The target is an ArpU family transcriptional regulator: MVLDEIETARRAYYFLKSYKSLHTLAERKNERGAFKDKAVELVTEIEAYRDNLDEVKREIFANLFTKKPKETKKLCDLYKVLCVDKIEYRHLKTEILLDFAKSYRKGALLVYKT

The starting binder is a 123-residue nanobody: EVQLVESGGGLVKPGGSLRLSCAASGKYFRYYSMAWFRQAPGKEREFVSAINTDGSTEYADSVKGRFTISRDNAKNSLYLQMNSLRAEDTAVYYCAALLSITNIDDPEFATYWGQGTLVTVSS

Folding the sequences together gives this model.
């Protein structure tokens, strides 16, 4: 079977974009247990992956998905802080998304070409 | 898009030394954790050593004190100095590039692989 890297990265990206909503639900003190427990579980898994990346990759991941809005850097500022150019950034972003998809729940986000 | 080419393998007597090299193509070498794995005939590929982007190192227990991993980002190169070689070190040695630091000892998490270089330790 041949991995569809484009669709895999896309699926991982949209899954990770849900982090902020999940984090909000996980922080609610008077919500239903089952939905809150699931949100806590997913947030914990996402944060564990982020925290095991090296500094450059962790900052890219965090800036895309887990930072609060006021902490998010514009890409031009992020490039300067990380000493990367636009091409290096795009490469690392794609590799991070594919790596996350491979790591998350034993490849649950992987997409194969038909 | 990273190609890895190992070199430096050969035949060596027990107690001898050998230095393996892995040359990486492309401009992204410095962003990857790099590792050596080995596979003896009839066995599964096993972790040998790794070096992260910050220079921190890890070694399998069987090679600690005998093998030294290093990297040179300016030359896009990974090295393994192997001293006090034993017959059980006989294997094909593979260079690997990994994005994650938590699964550096798991070959399923390697993003890129070299084709391998044979090391034979024999009288």
């Amino acid at each position: 079977m041949v991995l569809d890297e484009i669709e895999t990265a896309r699926r991982a990206y949209y899954f990770l974009k849900s982090y902020k909503s999940l984090h909000t639900l996980a922080e609610r003190k008077n919500e239903r247990g089952a939905f809150k427990d699931k949100a806590v579980e997913l947030v914990t898994e996402i944060e564990a992956y982020r925290d095991n990346l090296d500094e450059v990759k962790r900052e890219i991941f965090a800036n895309l998905f887990t930072k609060k809005p006021k902490e998010t850097k514009k890409l031009c500022d992020l490039y300067k802080v990380l000493c990367v150019d636009k091409i290096e950034y795009r490469h690392l972003k794609t590799e991070i998304l594919l790596d996350f998809a491979k790591s998350y729940r034993k490849g649950a986000l992987l997409v194969y070409k038909t | 898009e990273v190609q890895l080419v190992e070199s430096g393998g050969g035949l060596v007597k027990p107690g001898g030394s050998l230095r393996l090299s892995c040359a990486a193509s492309g401009k992204y070498f410095r962003y990857y954790s790099m590792a050596w794995f080995r596979q003896a005939p009839g066995k599964e590929r096993e972790f040998v050593s790794a070096i992260n982007t910050d220079g921190s190192t890890e070694y399998a227990d069987s090679v600690k004190g005998r093998f030294t991993i290093s990297r040179d980002n300016a030359k896009n190169s990974l090295y393994l100095q192997m001293n006090s070689l034993r017959a059980e070190d006989t294997a094909v040695y593979y260079c690997a590039a990994l994005l994650s630091i938590t699964n550096i000892d798991d070959p399923e998490f390697a993003t890129y692989w070299g084709q391998g270089t044979l090391v034979t330790v024999s009288s």

The site is mostly helical and draws on two stretches of the target, Tyr49 to Lys57 and Cys83 to Ser103. It mixes acidic residues (Asp85, Glu88, Glu95, Asp99) with nonpolar ones (Leu53, Val84, Leu92, Ile96). Residues are numbered sequentially along each chain, not by an antibody scheme. All structures and binding changes here are computed, not measured in a laboratory. The starting nanobody has no reliably modelled pose.

With S100R, in CDR3, predicted affinity rises sharply. The nanobody now takes up a defined position, with Arg100 lying against the target's Asn52. Arginine's reach and positive charge plausibly suit this acidic neighbourhood better than a short serine does. This becomes the best design so far.

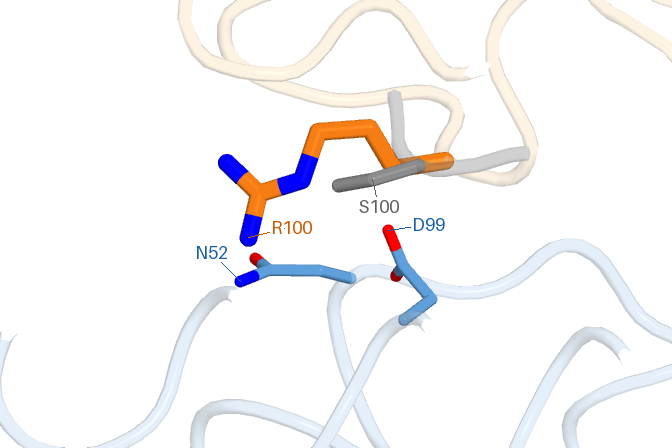
S100R beside target Asn52 and Asp99, with the old side chain in gray, the new in orange and target residues in blue. Dashes in these pictures mark polar contacts in a single prediction; some don't hold up in repeat predictions, and the text doesn't count them.

K27H+T111V greatly reduces predicted binding and is set aside. The binder's Lys27 only grazes target Ile87, and its Thr111 only grazes Glu95 and Asp99, yet the variant cannot be placed with confidence. Such light contacts do not explain so large a loss.

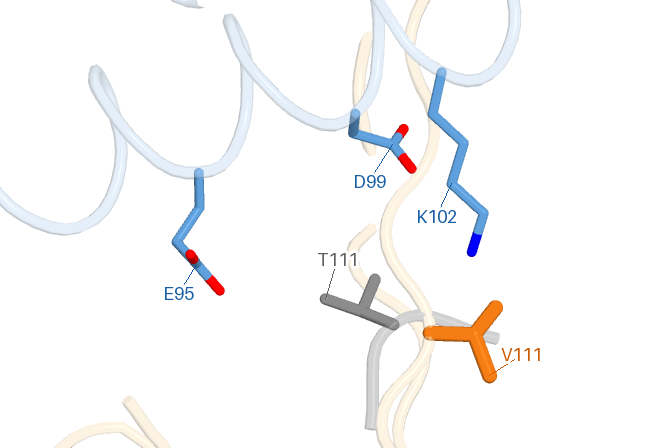
T111V, overlaid on the earlier pose, with target Glu95, Asp99 and Lys102.

For R100I+T102Q, predicted affinity falls steeply. Both original side chains rest on target Asn52, and the binder's Thr102 also hydrogen-bonds to it. Replacing them leaves no dependable pose, and either change could be responsible.

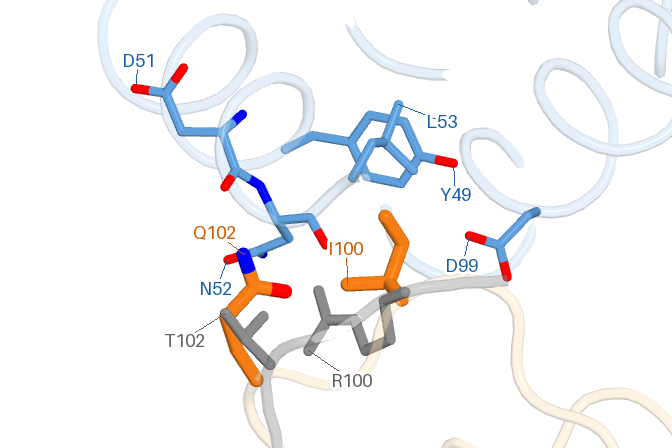
R100I+T102Q, overlaid on the earlier pose, with target Tyr49, Asp51, Asn52, Leu53 and Asp99.

Y28K+Y31W, in CDR1, brings a large decrease in predicted affinity. Beforehand, the binder's Tyr28 lies against target Glu88 and His91, while its Tyr31 fits against Val84, Glu88 and Leu92. Afterwards the pose is uncertain. Lysine lacks a flat ring and tryptophan may be too bulky, but the two effects cannot be separated.

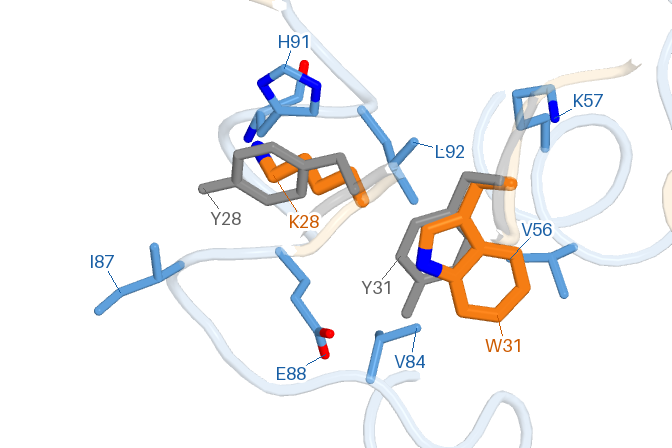
Y28K+Y31W, overlaid on the earlier pose, with target residues including Lys57, Val84, Glu88, His91 and Leu92.

Y31F+A110Y improves predicted binding, and both changes are carried forward. The binder's Phe31 gives up tyrosine's hydrogen bond to target Glu88 but keeps the packing and the backbone hydrogen bond to Lys57, so the hydroxyl appears dispensable. Binder Tyr110 loses alanine's backbone bond to target Lys102 and makes no lasting contact. Elsewhere, the binder's Arg30 gains a hydrogen bond to the backbone of target Cys83, and its Arg100 gains a salt bridge to Asp99 and a hydrogen bond to Ser103. The benefit may therefore be indirect, and neither change can take sole credit.

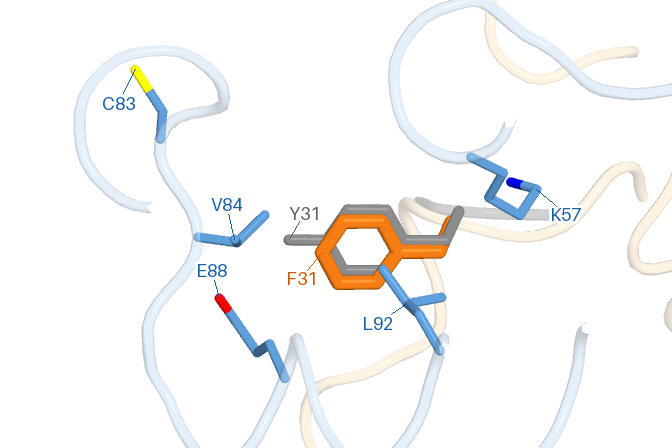
Y31F with target Lys57, Cys83, Val84, Glu88 and Leu92.

With Y28T alone, predicted affinity falls sharply. Threonine touches target His91, Leu92 and Glu95 but no longer Glu88. The binder also loses its Lys27 salt bridge to Asp85 and its hydrogen bonds from Tyr32 to His91 and from Thr53 to Asp54, while its Glu1 approaches the like-charged target Glu5. The ring seems to hold its neighbours in register.

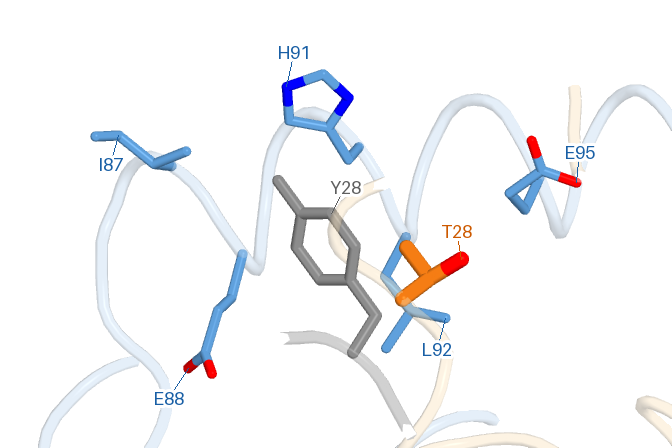
Y28T with target Ile87, Glu88, His91, Leu92 and Glu95.

Y28T+I101T also greatly reduces predicted binding. Binder Thr101 keeps isoleucine's backbone pairing with target Asn52 and adds a hydrogen bond there, but stops packing against Leu53. The binder's Lys27 and Tyr32 again lose their bonds to Asp85 and His91, and its Thr102 loses the one to Asn52. Since Y28T is so costly by itself, the effect of I101T remains unclear.

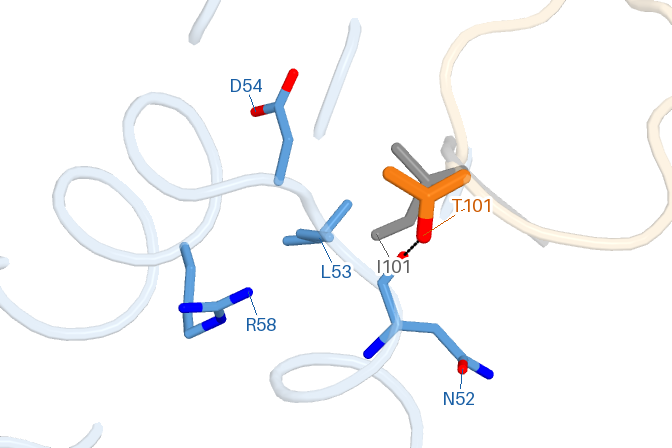
I101T with target Asn52, Leu53, Asp54 and Arg58.

K27S+E108D leaves predicted binding about unchanged and is not kept. Serine forfeits the salt bridge to target Asp85 and only brushes Glu88, while neither acid at binder position 108 has a steady partner. That salt bridge is apparently not essential.

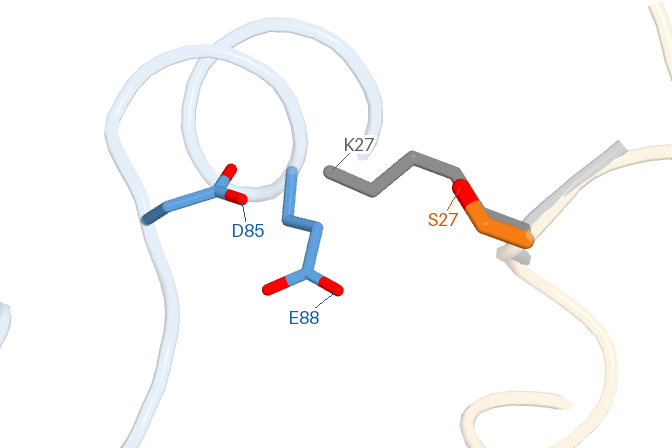
K27S with target Asp85 and Glu88.

After Y32L, predicted affinity decreases steeply. The binder's Tyr32 hydrogen-bonds to target His91 and Glu95, and with leucine no convincing pose remains. Unlike its neighbour at position 31, this tyrosine probably matters for its polar tip, which leucine cannot imitate.

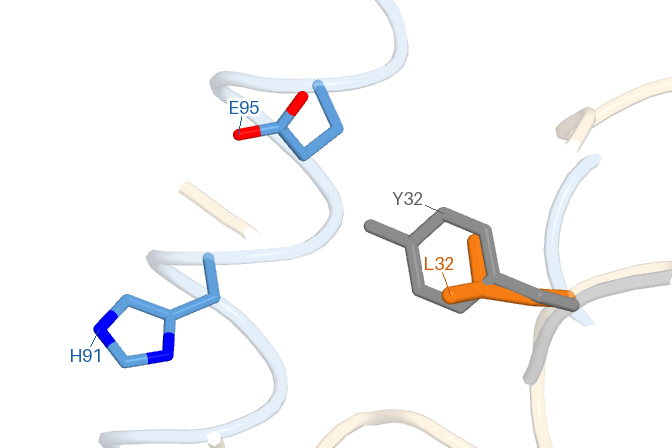
Y32L with target His91 and Glu95.

With K27R+N52T, predicted affinity increases, giving a new best design so far. The binder's Arg27 forms salt bridges to both target Asp85 and Glu88, where lysine bridged only Asp85, and extends its packing to Ile87. The backbone of binder Leu99 also regains a hydrogen bond to target Lys57 that was lost with Y31F+A110Y. The binder's own position 52, in CDR2, has no stable contact before or after. A broad guanidinium group spanning two carboxylates is a plausible explanation, although neither change is tested alone.

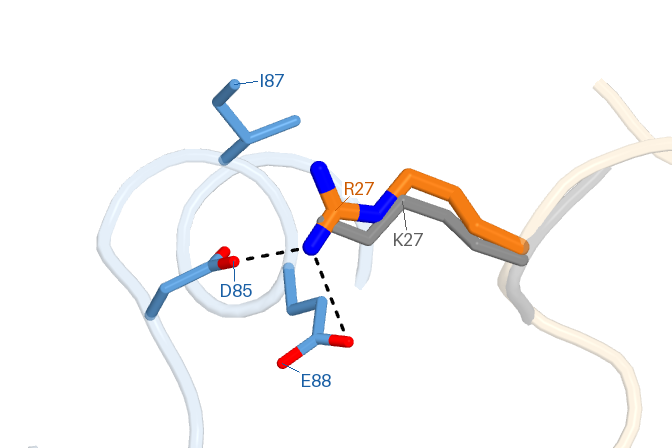
K27R with target Asp85, Ile87 and Glu88.

L99R+R100Y strongly reduces predicted binding. The binder's Leu99 normally nestles among target Lys57, Glu95, Ile96 and Asp99, and its Arg100 links Asn52, Asp99 and Ser103. The variant has no trustworthy pose. A positive charge beside Lys57 may be unwelcome, and tyrosine cannot replace a salt bridge.

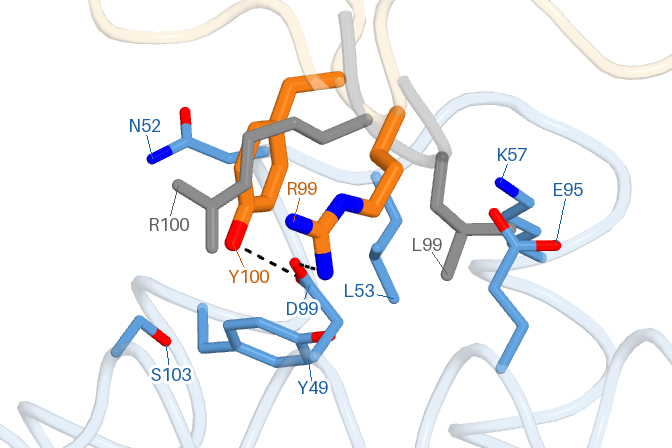
L99R+R100Y with target residues including Asn52, Lys57, Glu95, Asp99 and Ser103.

Y32M causes a large fall in predicted affinity. The complex can still be modelled, but methionine finds no steady contact, the hydrogen bonds to target His91 and Glu95 vanish, and binder Ile101 comes away from target Leu53. A flexible nonpolar chain seems no substitute for tyrosine here either.

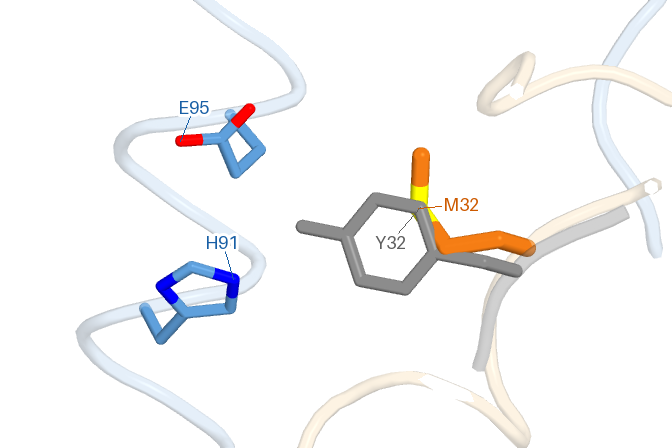
Y32M with target His91 and Glu95.

With Y32T+T102L, predicted binding is much reduced, and the nanobody's placement becomes uncertain. Threonine has a hydroxyl but is probably too short to reach target His91 and Glu95, while a leucine side chain cannot hydrogen-bond to target Asn52. Both losses may contribute.

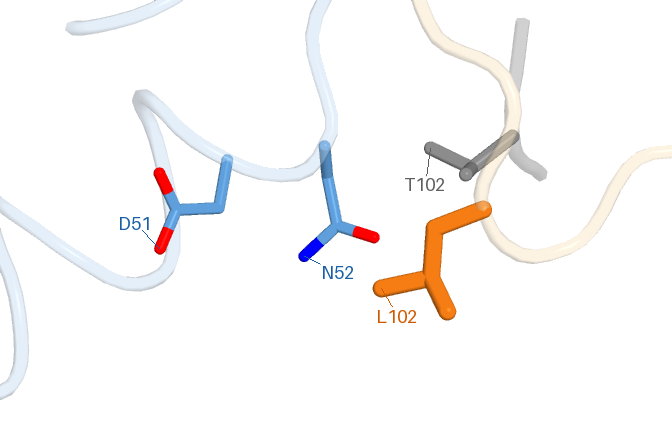
T102L with target Asp51 and Asn52.

For Y28T+R100G, predicted affinity decreases sharply, and no clear pose emerges. The pair removes the ring that lies against target Glu88 and His91 along with the arginine that reaches Asp99 and Ser103. The result agrees with the earlier single changes at both positions.

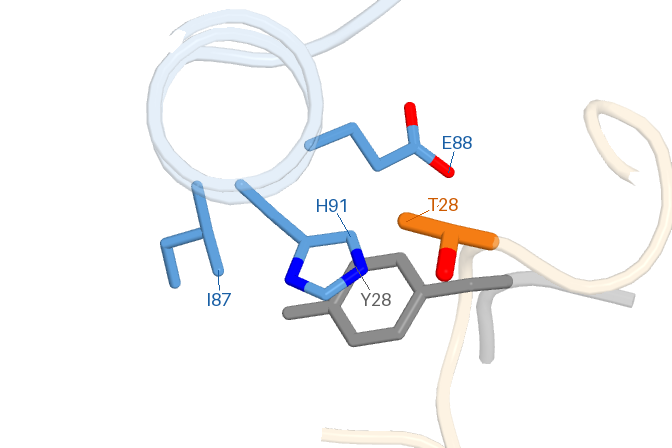
Y28T with target Ile87, Glu88 and His91.

L99Q makes predicted affinity fall steeply. Glutamine gains a hydrogen bond to target Glu95 but loses leucine's contacts with Lys57 and Ile96, and binder Arg100 no longer rests on target Asn52. The new polar bond seems poor compensation for a snug nonpolar fit.

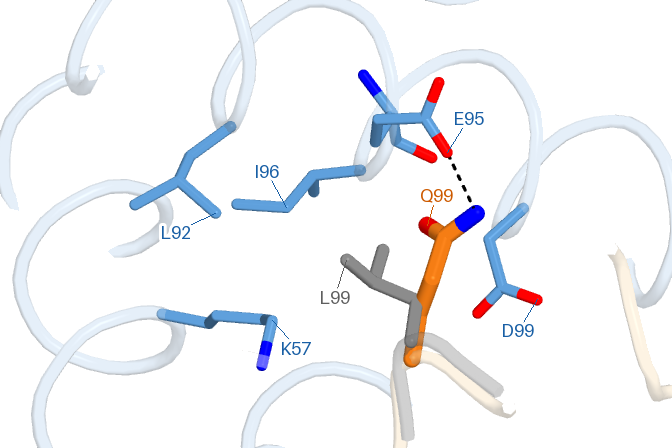
L99Q with target Lys57, Leu92, Glu95, Ile96 and Asp99.

With T111S, predicted binding is essentially the same, so threonine stays. Both side chains merely skim target Glu95, and serine also brushes Lys102. The methyl group appears to matter little at this edge of the interface.

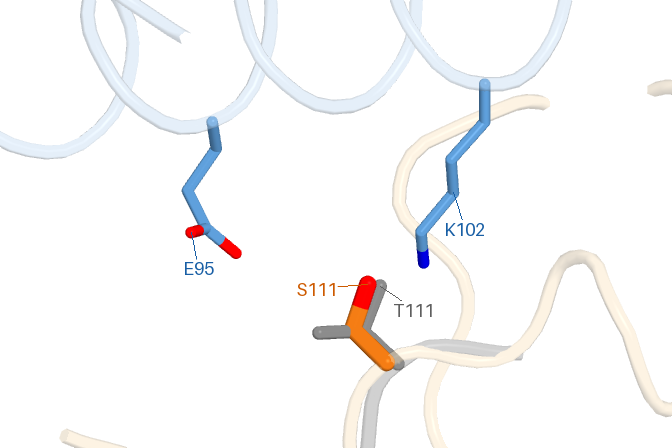
T111S with target Glu95 and Lys102.

F31L+I101L reduces predicted binding, though less severely than the other losses. Binder Leu31 still meets target Glu88 and Leu92 but misses Val84, whereas Leu101 reproduces isoleucine's contacts. The binder's Leu99 also loses its backbone bond to Lys57, and its Arg100 leaves Asn52. The missing ring is the likelier cause, but the pairing leaves that open.

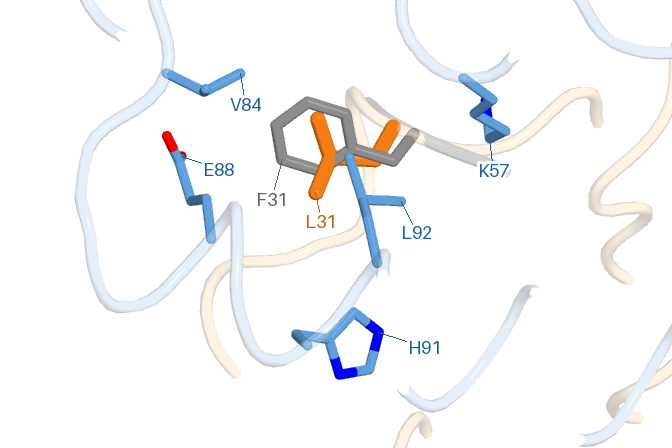
F31L with target Lys57, Val84, Glu88, His91 and Leu92.

With Y28P+R30Y, predicted affinity decreases greatly. Proline hardly reaches target His91. Binder Tyr30 hydrogen-bonds to and lies against target Glu88, but lacks arginine's salt bridge there and its bond to the Cys83 backbone. The nanobody shifts, and its Arg27 abandons Asp85 and Glu88 for target Glu5 and Glu95, suggesting that CDR1 has lost its anchorage.

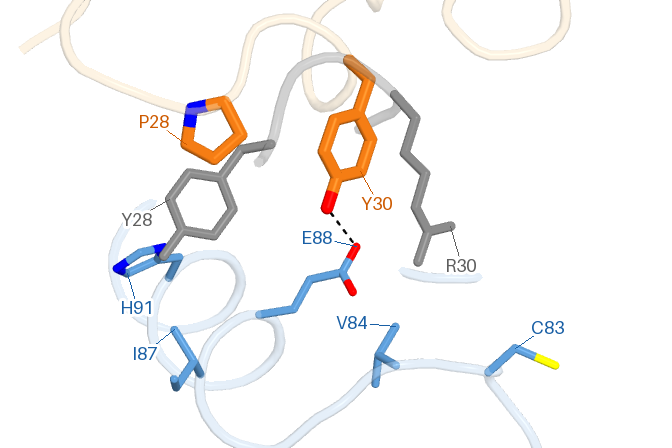
Y28P+R30Y with target Cys83, Val84, Ile87, Glu88 and His91.

L99E sharply reduces predicted binding. Glutamate still touches target Lys57 and Asp99, but loses Ile96 and puts a negative charge near Glu95 and Asp99. The binder's Arg100 and Ile101 also lose their packing against Asn52 and Leu53. Repulsion may contribute, but since neutral glutamine fares badly too, the loss of nonpolar packing is the likelier common cause.

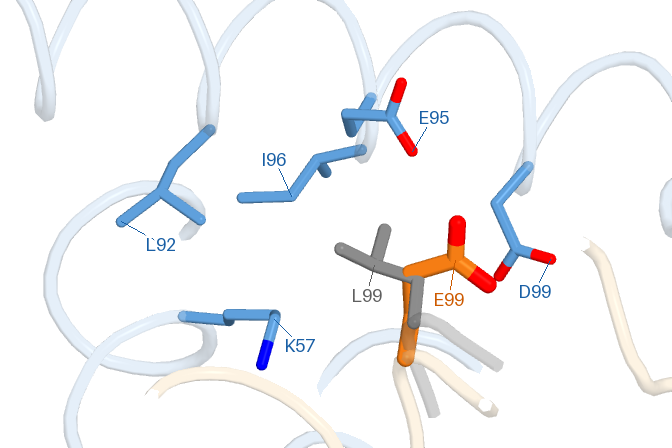
L99E with target Lys57, Leu92, Glu95, Ile96 and Asp99.

The best design overall carries K27R+Y31F+N52T+S100R+A110Y. It has a confidently modelled interface and far higher predicted affinity than the start. Its sequence is: EVQLVESGGGLVKPGGSLRLSCAASGRYFRFYSMAWFRQAPGKEREFVSAITTDGSTEYADSVKGRFTISRDNAKNSLYLQMNSLRAEDTAVYYCAALLRITNIDDPEFYTYWGQGTLVTVSS

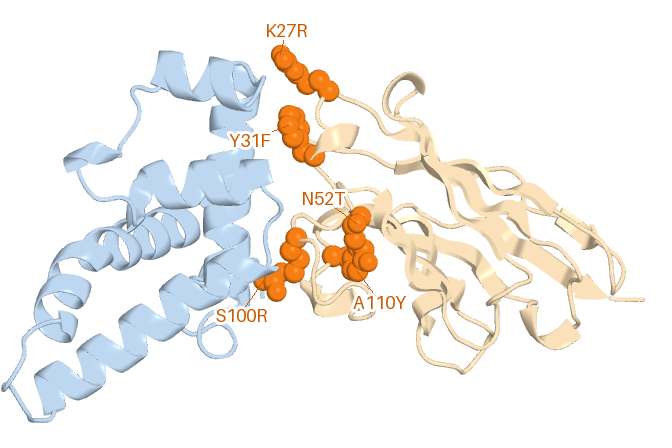
The final complex, with the target in pale blue, the binder in pale orange and the side chains that differ from the start as orange spheres.

The predictions favor a binder that holds this target mainly through CDR1 and CDR3. In CDR1, they favor arginines at 27 and 30 facing the acidic patch of target Asp85 and Glu88, although position 27 is fairly forgiving. They also favor three aromatic residues with distinct roles: Tyr28 lying against target Glu88 and His91, Phe31 covering Val84 and Leu92, and Tyr32 hydrogen-bonding to His91 and Glu95.

In CDR3, they favor a nonpolar leucine at 99, despite its charged surroundings, and an arginine at 100 that reaches target Asn52, Asp99 and Ser103. The binder's Ile101 and Thr102 complete the contact around target Asn52 and Leu53, though neither is tested alone. Binder positions 108 and 111 appear to tolerate conservative polar changes.

The changes to avoid are removing the ring at 28, putting an aliphatic side chain at 32, making 99 polar or charged, and giving up the arginine at 100. In these models, an added hydrogen bond does not make up for disturbed packing at the centre of the interface.